# Fitting a minibinder to NrdI

How can a small protein grip a surface where aromatic rings lie among charged and hydrogen-bonding side chains? It has to cover the greasy parts without cutting polar groups off from water and leaving them unpaired. That is the problem at this site on NrdI from Lactobacillales, approached here with a 65-residue helical minibinder.

Target sequence: MKIVYFTVTGQTKRFIKKLGSNYEYFEIDAANPFFEVNDPFVLITPTYDKQITEPINDFLEYQNNSHYLKGIVGTGNRNFAELFIFTAKNLSYEYHVPLIYAFEFNGTPTDVSNFKKAVKELESKGH

Starting binder: QSLFSRDSSDREIVKYKERLIRWMRRNPGNPPTRSEIELELKFLFGLAGQPERIQRIVDEVFAAQ

Modelled complex:
Amino acid sequence: MKIVYFTVTGQTKRFIKKLGSNYEYFEIDAANPFFEVNDPFVLITPTYDKQITEPINDFLEYQNNSHYLKGIVGTGNRNFAELFIFTAKNLSYEYHVPLIYAFEFNGTPTDVSNFKKAVKELESKGH
Amino acid sequence: QSLFSRDSSDREIVKYKERLIRWMRRNPGNPPTRSEIELELKFLFGLAGQPERIQRIVDEVFAAQ
Repeated sequence: MKIVYFTVTGQTKRFIKKLGSNYEYFEIDAANPFFEVNDPFVLITPTYDKQITEPINDFLEYQNNSHYLKGIVGTGNRNFAELFIFTAKNLSYEYHVPLIYAFEFNGTPTDVSNFKKAVKELESKGH
Repeated sequence: QSLFSRDSSDREIVKYKERLIRWMRRNPGNPPTRSEIELELKFLFGLAGQPERIQRIVDEVFAAQ
């Protein structure tokens, strides 16, 4: 499974570094989101107003990218209660793919372990 | 539409600060950096025009460690 991610503060990128060499990683650049991932991937997104996260939609609508989207992981702050990870929830609804995991800030060692399990489970469903 | 008005933004900033402090205490080996928190305050709460307020919040977070 490939990992596509967006980062605003760099905290999502620090989580990516903790995952190490287990996956192939692709960053959505806010200034140029127009690249192809022609293989199954999971999207990791932080939580911000749509104006800030719009490059994610630009990426997903580019070429065949949305066809290869298999799951979404959200990052945010649980202090927002019902608004926790609303960016990821909205994308999961819009693109009809499961929200497979969520974490806060730059993630913990437990988040790394649980993320890997969630991706493995998603892969086993797609055999 | 903005998720936070000015008045509810102030309350949400306090809640964010409290949650961040608790998270850092439970995860001391890997705290967010000062720069990451500054950017989060700018983009999540729209504080780019209030640099002194950003610095006070960041200082309070790290003083609580």

All structures and changes in binding described here come from computation, not experiment. Swaps are always in the binder, and each mutant is built from and compared with the current lead, initially the starting design.

## The loop before helix 2 and the flanking helices

Binder Asn30, in the loop before helix 2, hydrogen-bonds to target Arg14 and Asn106 and also has a backbone hydrogen bond with the latter. What does Asn30Ala do?

The swap is predicted to be neutral, and the current lead stays. Alanine keeps the backbone bond and gives up the others, suggesting that the amide adds little, perhaps because water serves its partners equally well.

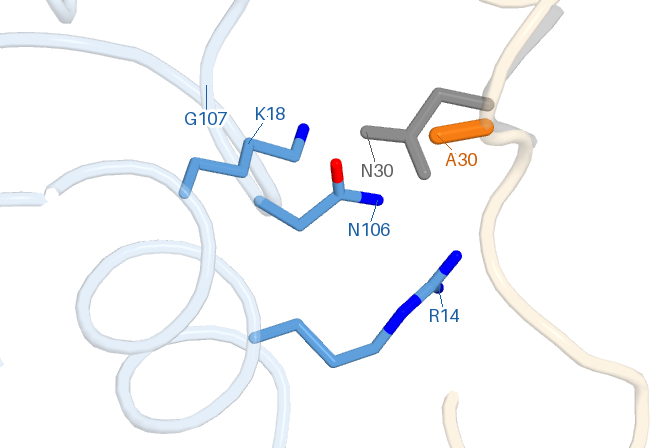
Asn30Ala, with the old side chain in gray, the new one in orange, and target Arg14, Lys18, Asn106 and Gly107 in blue. The close-ups each come from a single predicted structure, whose polar contacts are dashed; the text counts only contacts that most of the models share.

Tyr16 in binder helix 1 grazes target Asn77, Asn79 and Phe105, while Glu40 in binder helix 2 hydrogen-bonds to target Gln11. How does Tyr16Ser/Glu40Lys fare?

Predicted binding is much weaker, and the mutant cannot be placed reliably on the target. Losing the ring, reversing the charge, or both could be responsible.

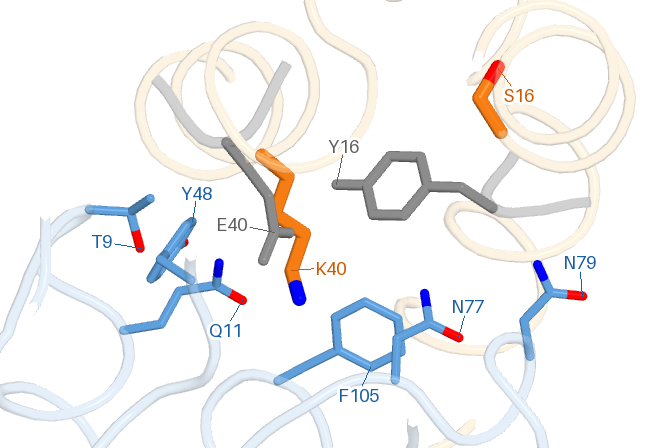
Tyr16Ser/Glu40Lys laid onto the earlier design's pose, near target Gln11, Tyr48, Asn77, Asn79 and Phe105.

Leu44 in binder helix 2 rests against target Tyr48 and Phe80. What follows from exchanging it for its isomer in Leu44Ile?

This is predicted to be deleterious. Isoleucine meets the same rings, and binder Asn27 even gains contact with target Thr108, so the contacts do not explain the loss. Branching next to the backbone may suit this helix less well.

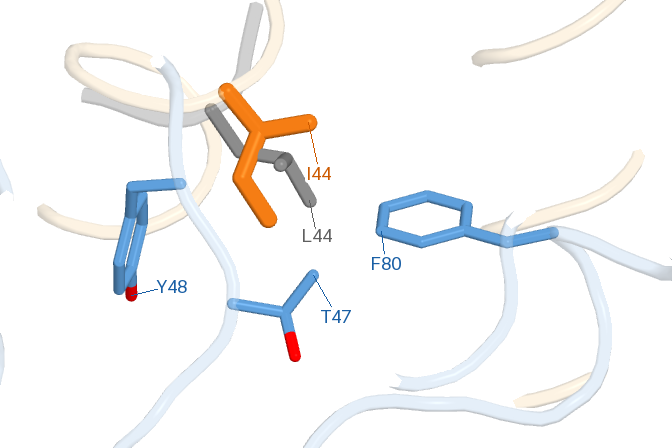
Leu44Ile beside target Thr47, Tyr48 and Phe80.

Binder Tyr16 lies only lightly against target Asn77, Asn79 and Phe105. What happens when Tyr16Gln is the sole swap?

Binding is predicted to be far weaker, with no dependable bound arrangement. Such faint contacts hardly account for this; the ring may support the binder's own fold or position its neighbours. Losing it could also explain the earlier serine mutant.

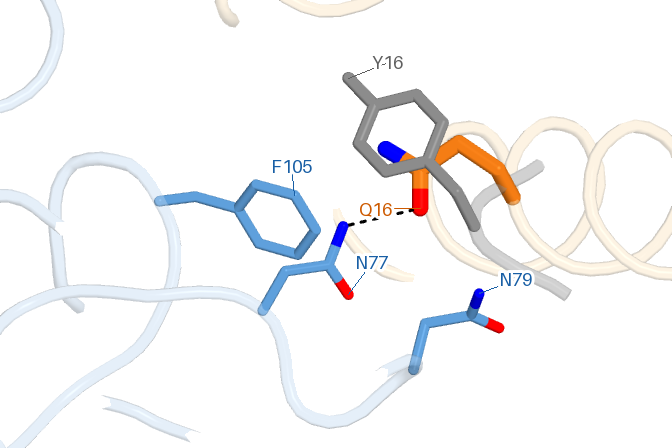
Tyr16Gln near target Asn77, Asn79 and Phe105.

Asn30His/Glu40Ile replaces the binder's hydrogen-bond partners for target Arg14 and Asn106 in the loop, and for target Gln11 in helix 2. What is the effect?

The pair is predicted to be strongly deleterious, and no convincing complex emerges. Since alanine is tolerated at position 30, the missing amide is an unlikely cause. Histidine may fit poorly, or isoleucine may leave target Gln11 unpaired.

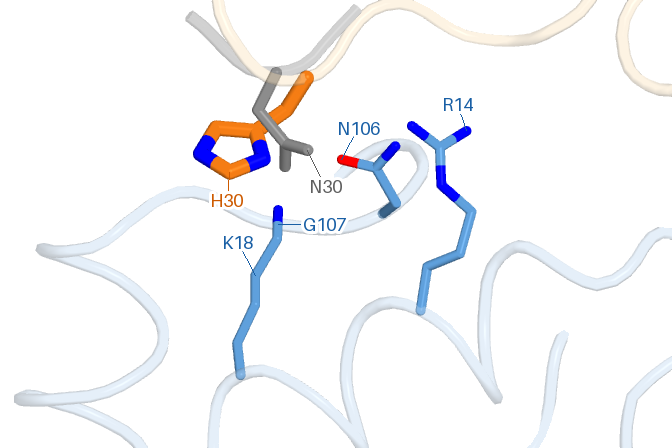
Asn30His with target Arg14, Lys18, Asn106 and Gly107.

## The N-terminal loop and outlying positions

Binder Leu3, in the N-terminal loop, leans on target Phe86, and Lys15 in binder helix 1 just reaches target Asn79. How does Leu3Pro/Lys15Thr compare?

Its predicted binding is much weaker, and its position on the target is uncertain. Proline restricts the backbone and threonine is a poorer helix former than lysine, so either could distort the binder.

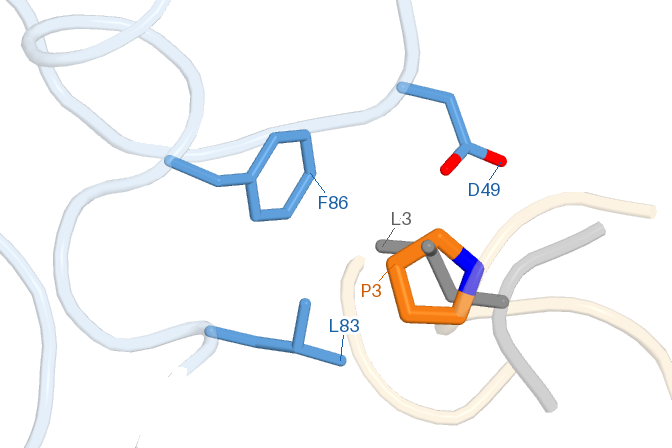
Leu3Pro near target Asp49, Leu83 and Phe86.

Suppose the same leucine, lying against target Phe86, becomes aromatic. What does Leu3Phe bring?

Predicted binding is about the same, and the swap is not kept. The ring touches target Leu83 as well as Phe86. There seems to be room for a larger hydrophobic group, but no clear reward for it.

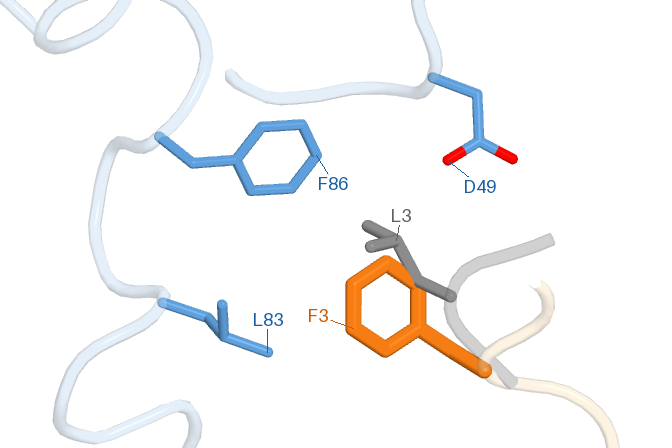
Leu3Phe near target Asp49, Leu83 and Phe86.

Ser9 in binder helix 1 has no lasting contact with the target, whereas binder Asn30 bonds to target Arg14 and Asn106. What comes of Ser9Val/Asn30Ala?

The mutant is predicted to be beneficial and becomes the current lead. Val9 still has no steady target partner, Ala30 keeps the backbone bond to target Asn106, and binder Tyr16 settles against target Asn77. Because Asn30Ala alone is neutral, the gain probably needs valine, by itself or in combination, perhaps through a small adjustment of helix 1.

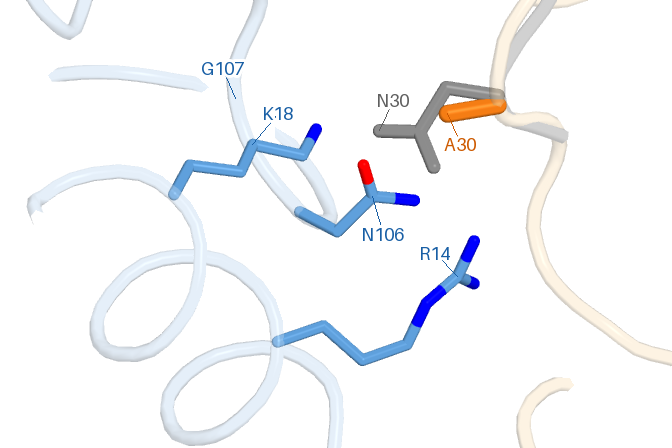
Asn30Ala among target Arg14, Lys18, Asn106 and Gly107.

Glu52 in binder helix 3 makes no persistent contact with the target. Does Glu52Ala change anything?

It is predicted to be neutral and is left behind. Alanine does not engage the target either, so this charge appears to matter little to the interface.

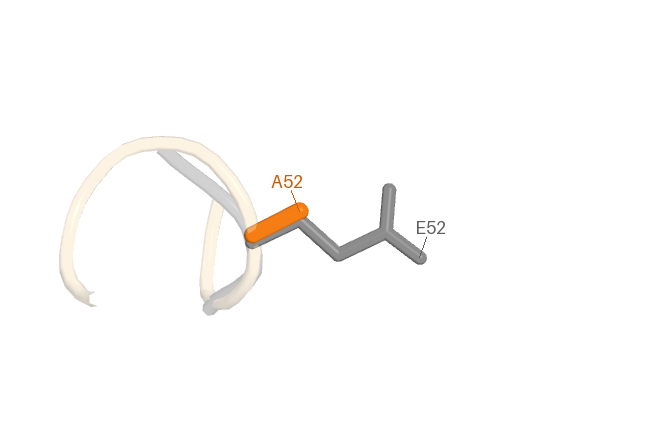
Glu52Ala, with no target residue close enough to be drawn.

## Around target Gln11, Tyr48 and Phe105

In the current lead, Leu3 touches target Asp49 and Phe86 and has a backbone hydrogen bond with the aspartate. Binder Glu40 skims target Thr9, Gln11, Tyr48, Asn77 and Phe105. What about Leu3Tyr/Glu40Arg?

Predicted binding is far weaker, with no trustworthy placement. The earlier tolerance of phenylalanine at position 3 casts suspicion on arginine, although tyrosine's hydroxyl could also matter. Every mutant that replaces Glu40 fares badly, but each carries another swap.

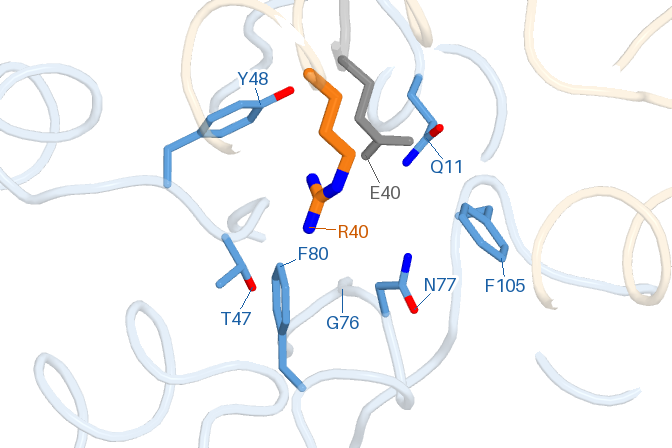
Glu40Arg with nearby target residues, including Gln11, Tyr48, Asn77, Phe80 and Phe105.

Binder Pro32, in the loop before helix 2, sits against target Phe105, and Leu39 in that helix meets target Thr9. How does Pro32Asp/Leu39Ala do?

It is predicted to be strongly deleterious. Asp32 leaves target Phe105 and hydrogen-bonds to target Gln11 and Asn106, while Ala39 still reaches target Thr9. The new bonds may not repay the loss of proline's rigidity, the smaller nonpolar surface, or the cost of stripping water from a carboxylate.

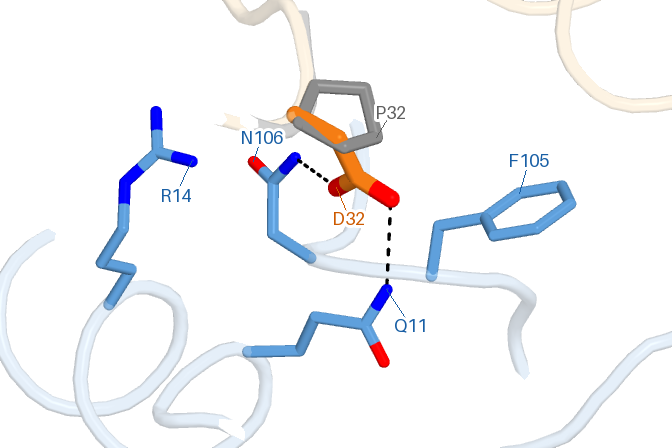
Pro32Asp beside target Gln11, Arg14, Phe105 and Asn106.

In the same binder loop, Pro31 has a backbone hydrogen bond with target Arg14. Phe43 in binder helix 2 covers target Val8, Tyr48 and Ile52. What results from Pro31Ala/Phe43Leu?

Much weaker binding is predicted. Ala31 keeps the backbone bond, and Leu43 retains target Tyr48 and Ile52 but not Val8. Binder Pro32 shifts from target Phe105 to Gln11, binder Tyr16 and Glu36 lose their packing with target Asn77 and Arg14 respectively, and binder Glu40 gains a hydrogen bond to target Tyr48. A loosened loop could cause such scattered changes, though leucine's shape may contribute.

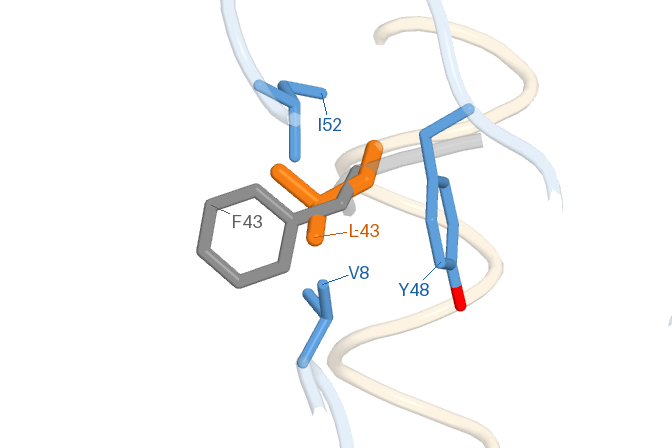
Phe43Leu against target Val8, Tyr48 and Ile52.

Leu20 and Trp23 in binder helix 1 both press on target Phe105, and the tryptophan extends to target Glu104, Gly107 and Thr108. Where does Leu20Asp/Trp23Phe leave the design?

The mutant is predicted to be highly deleterious, and no bound structure can be assigned with confidence. A charge beside target Phe105 and near Glu104 is probably costly, and the smaller ring may cover less of that loop. Their shares cannot be separated.

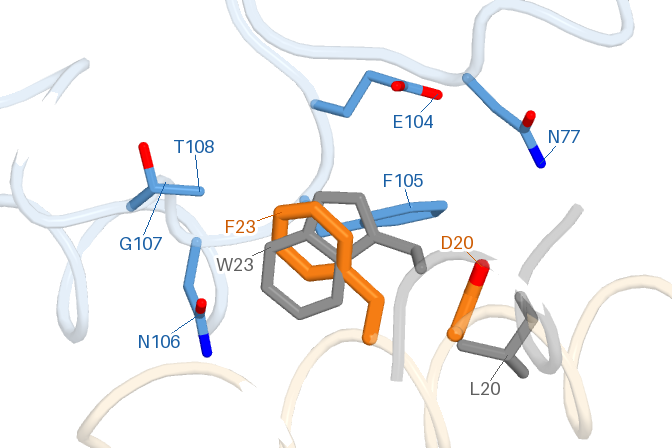
Leu20Asp/Trp23Phe facing target Asn77 and the stretch from Glu104 to Thr108.

In binder helix 2, Glu36 lies along target Gln11 and Arg14, forming a salt bridge with the arginine, while Phe45 contacts target Phe80. What is expected of Glu36Asp/Phe45Leu?

Predicted binding is greatly weakened, leaving no reliable model of the complex. Aspartate may be too short for the salt bridge, or leucine may fail to fill the ring's space. Preserving charge and hydrophobicity need not preserve fit.

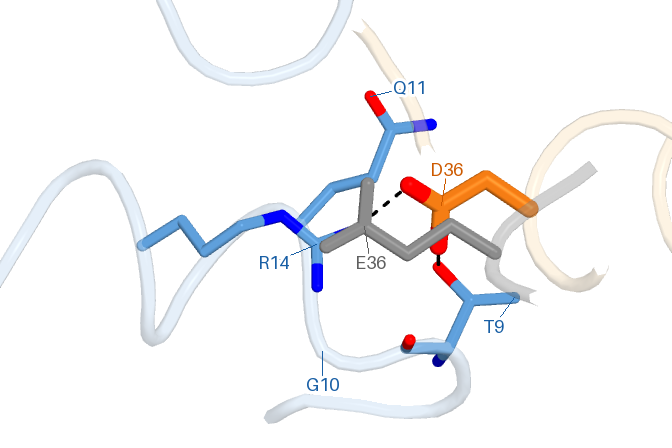
Glu36Asp near target Thr9, Gly10, Gln11 and Arg14.

Pro32Gln/Phe43Asp alters the binder proline that touches target Phe105 and the ring that covers target Val8, Tyr48 and Ile52. How does the interface respond?

The combination is predicted to be severely deleterious. Gln32 keeps contact with target Phe105 and hydrogen-bonds to target Gln11 and Asn106, and binder Glu12 gains a bond to target Asn79. Asp43 lies on target Tyr48 and Ile52. A charge on that nonpolar patch, or a more flexible loop, plausibly outweighs the added hydrogen bonds.

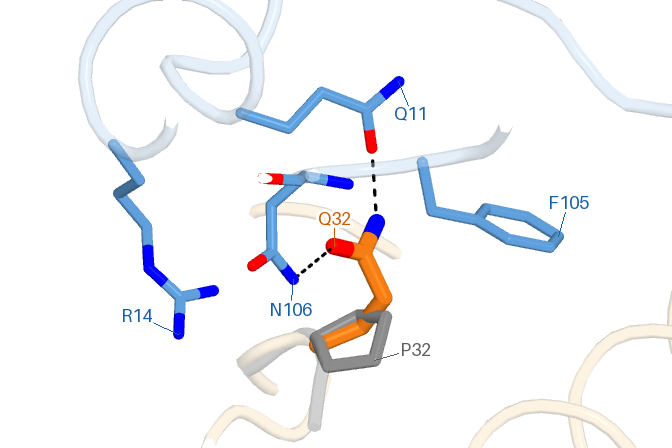
Pro32Gln beside target Gln11, Arg14, Phe105 and Asn106.

## Near target Asn79, Thr108 and Asp49

Glu12 in binder helix 1 brushes target Asn79 and Phe80. What happens with Glu12Gly?

Predicted binding is stronger, and this mutant becomes the current lead. Gly12 only grazes target Phe80, but binder Lys15 gains a backbone hydrogen bond with target Asn79, and binder Arg19 now rests on target Asn77 and Glu104. Binder Tyr16 loses its packing with target Asn77. Glycine usually destabilizes helices, yet removing this side chain may let the neighbouring turns approach the target more closely.

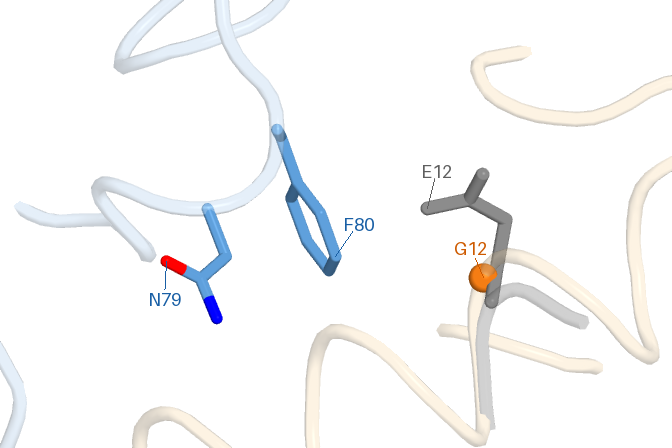
Glu12Gly next to target Asn79 and Phe80.

Binder Ala30 has only its backbone bond with target Asn106, while binder Phe43 spans target Val8, Tyr48 and Ile52. How does Ala30Ile/Phe43Ala turn out?

It is predicted to be beneficial, and both swaps join the current lead. Ile30 keeps the backbone bond and reaches target Thr108. Ala43 touches only target Tyr48, and binder Glu36 stops packing against target Arg14, though their salt bridge remains. The new nonpolar contact may drive the gain, but neither swap is tested alone. The ring at 43 is evidently dispensable here, so its loss alone is a doubtful explanation for the leucine and aspartate mutants.

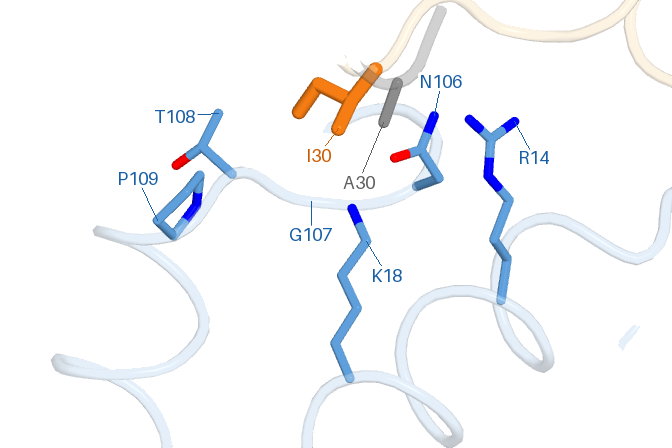
Ala30Ile with target Arg14, Lys18 and the stretch from Asn106 to Pro109.

Ser2 in the binder's N-terminal loop hydrogen-bonds to target Asp49. What does Ser2Ala do?

The swap is predicted to be neutral, so serine stays. Alanine makes only glancing contact with the aspartate, which suggests that the hydrogen bond offers little advantage over bonding to water.

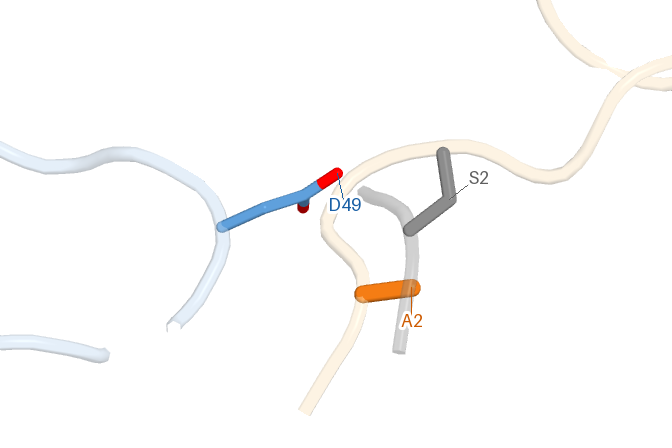
Ser2Ala beside target Asp49.

## The whole interface

The best design overall carries Ser9Val/Glu12Gly/Asn30Ile/Phe43Ala, and its predicted binding is far stronger than that of the starting design.

Final sequence: QSLFSRDSVDRGIVKYKERLIRWMRRNPGIPPTRSEIELELKALFGLAGQPERIQRIVDEVFAAQ

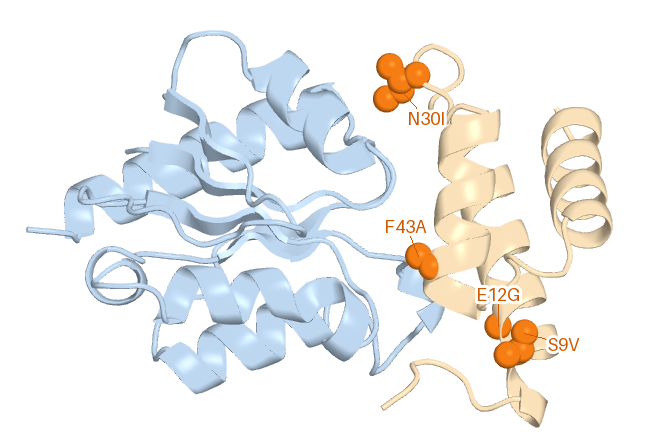
The final complex, with the target in pale blue, the binder in pale orange, and side chains that differ from the start as orange spheres.

The predictions favor a binder that covers the target's aromatic rings with nonpolar side chains: Leu20, Trp23 and Pro32 around target Phe105, leucine rather than isoleucine at 44 against target Tyr48 and Phe80, and leucine or phenylalanine at 3 on target Phe86. They also favor keeping binder Tyr16, which ends up against target Phe80.

Around these, the favored design pairs binder Glu36 with target Arg14, binder Arg19 with target Glu104, and binder Glu40 with target Gln11 and Tyr48. Backbone hydrogen bonds tie binder positions 30 and 31 to target Asn106 and Arg14. Glycine is preferred to glutamate at 12, isoleucine at 30 does well together with alanine at 43, and valine at 9 may help indirectly.

The predictions disfavor mutants that put aspartate on the nonpolar patches at binder positions 20 or 43, replace the loop prolines at 31 or 32, shorten Glu36, or remove the acid at 40, although all these warnings rest on paired swaps. Extra hydrogen bonds are a poor guide at this site, where the modelled binding seems to depend more on backbone shape and well-placed nonpolar contact.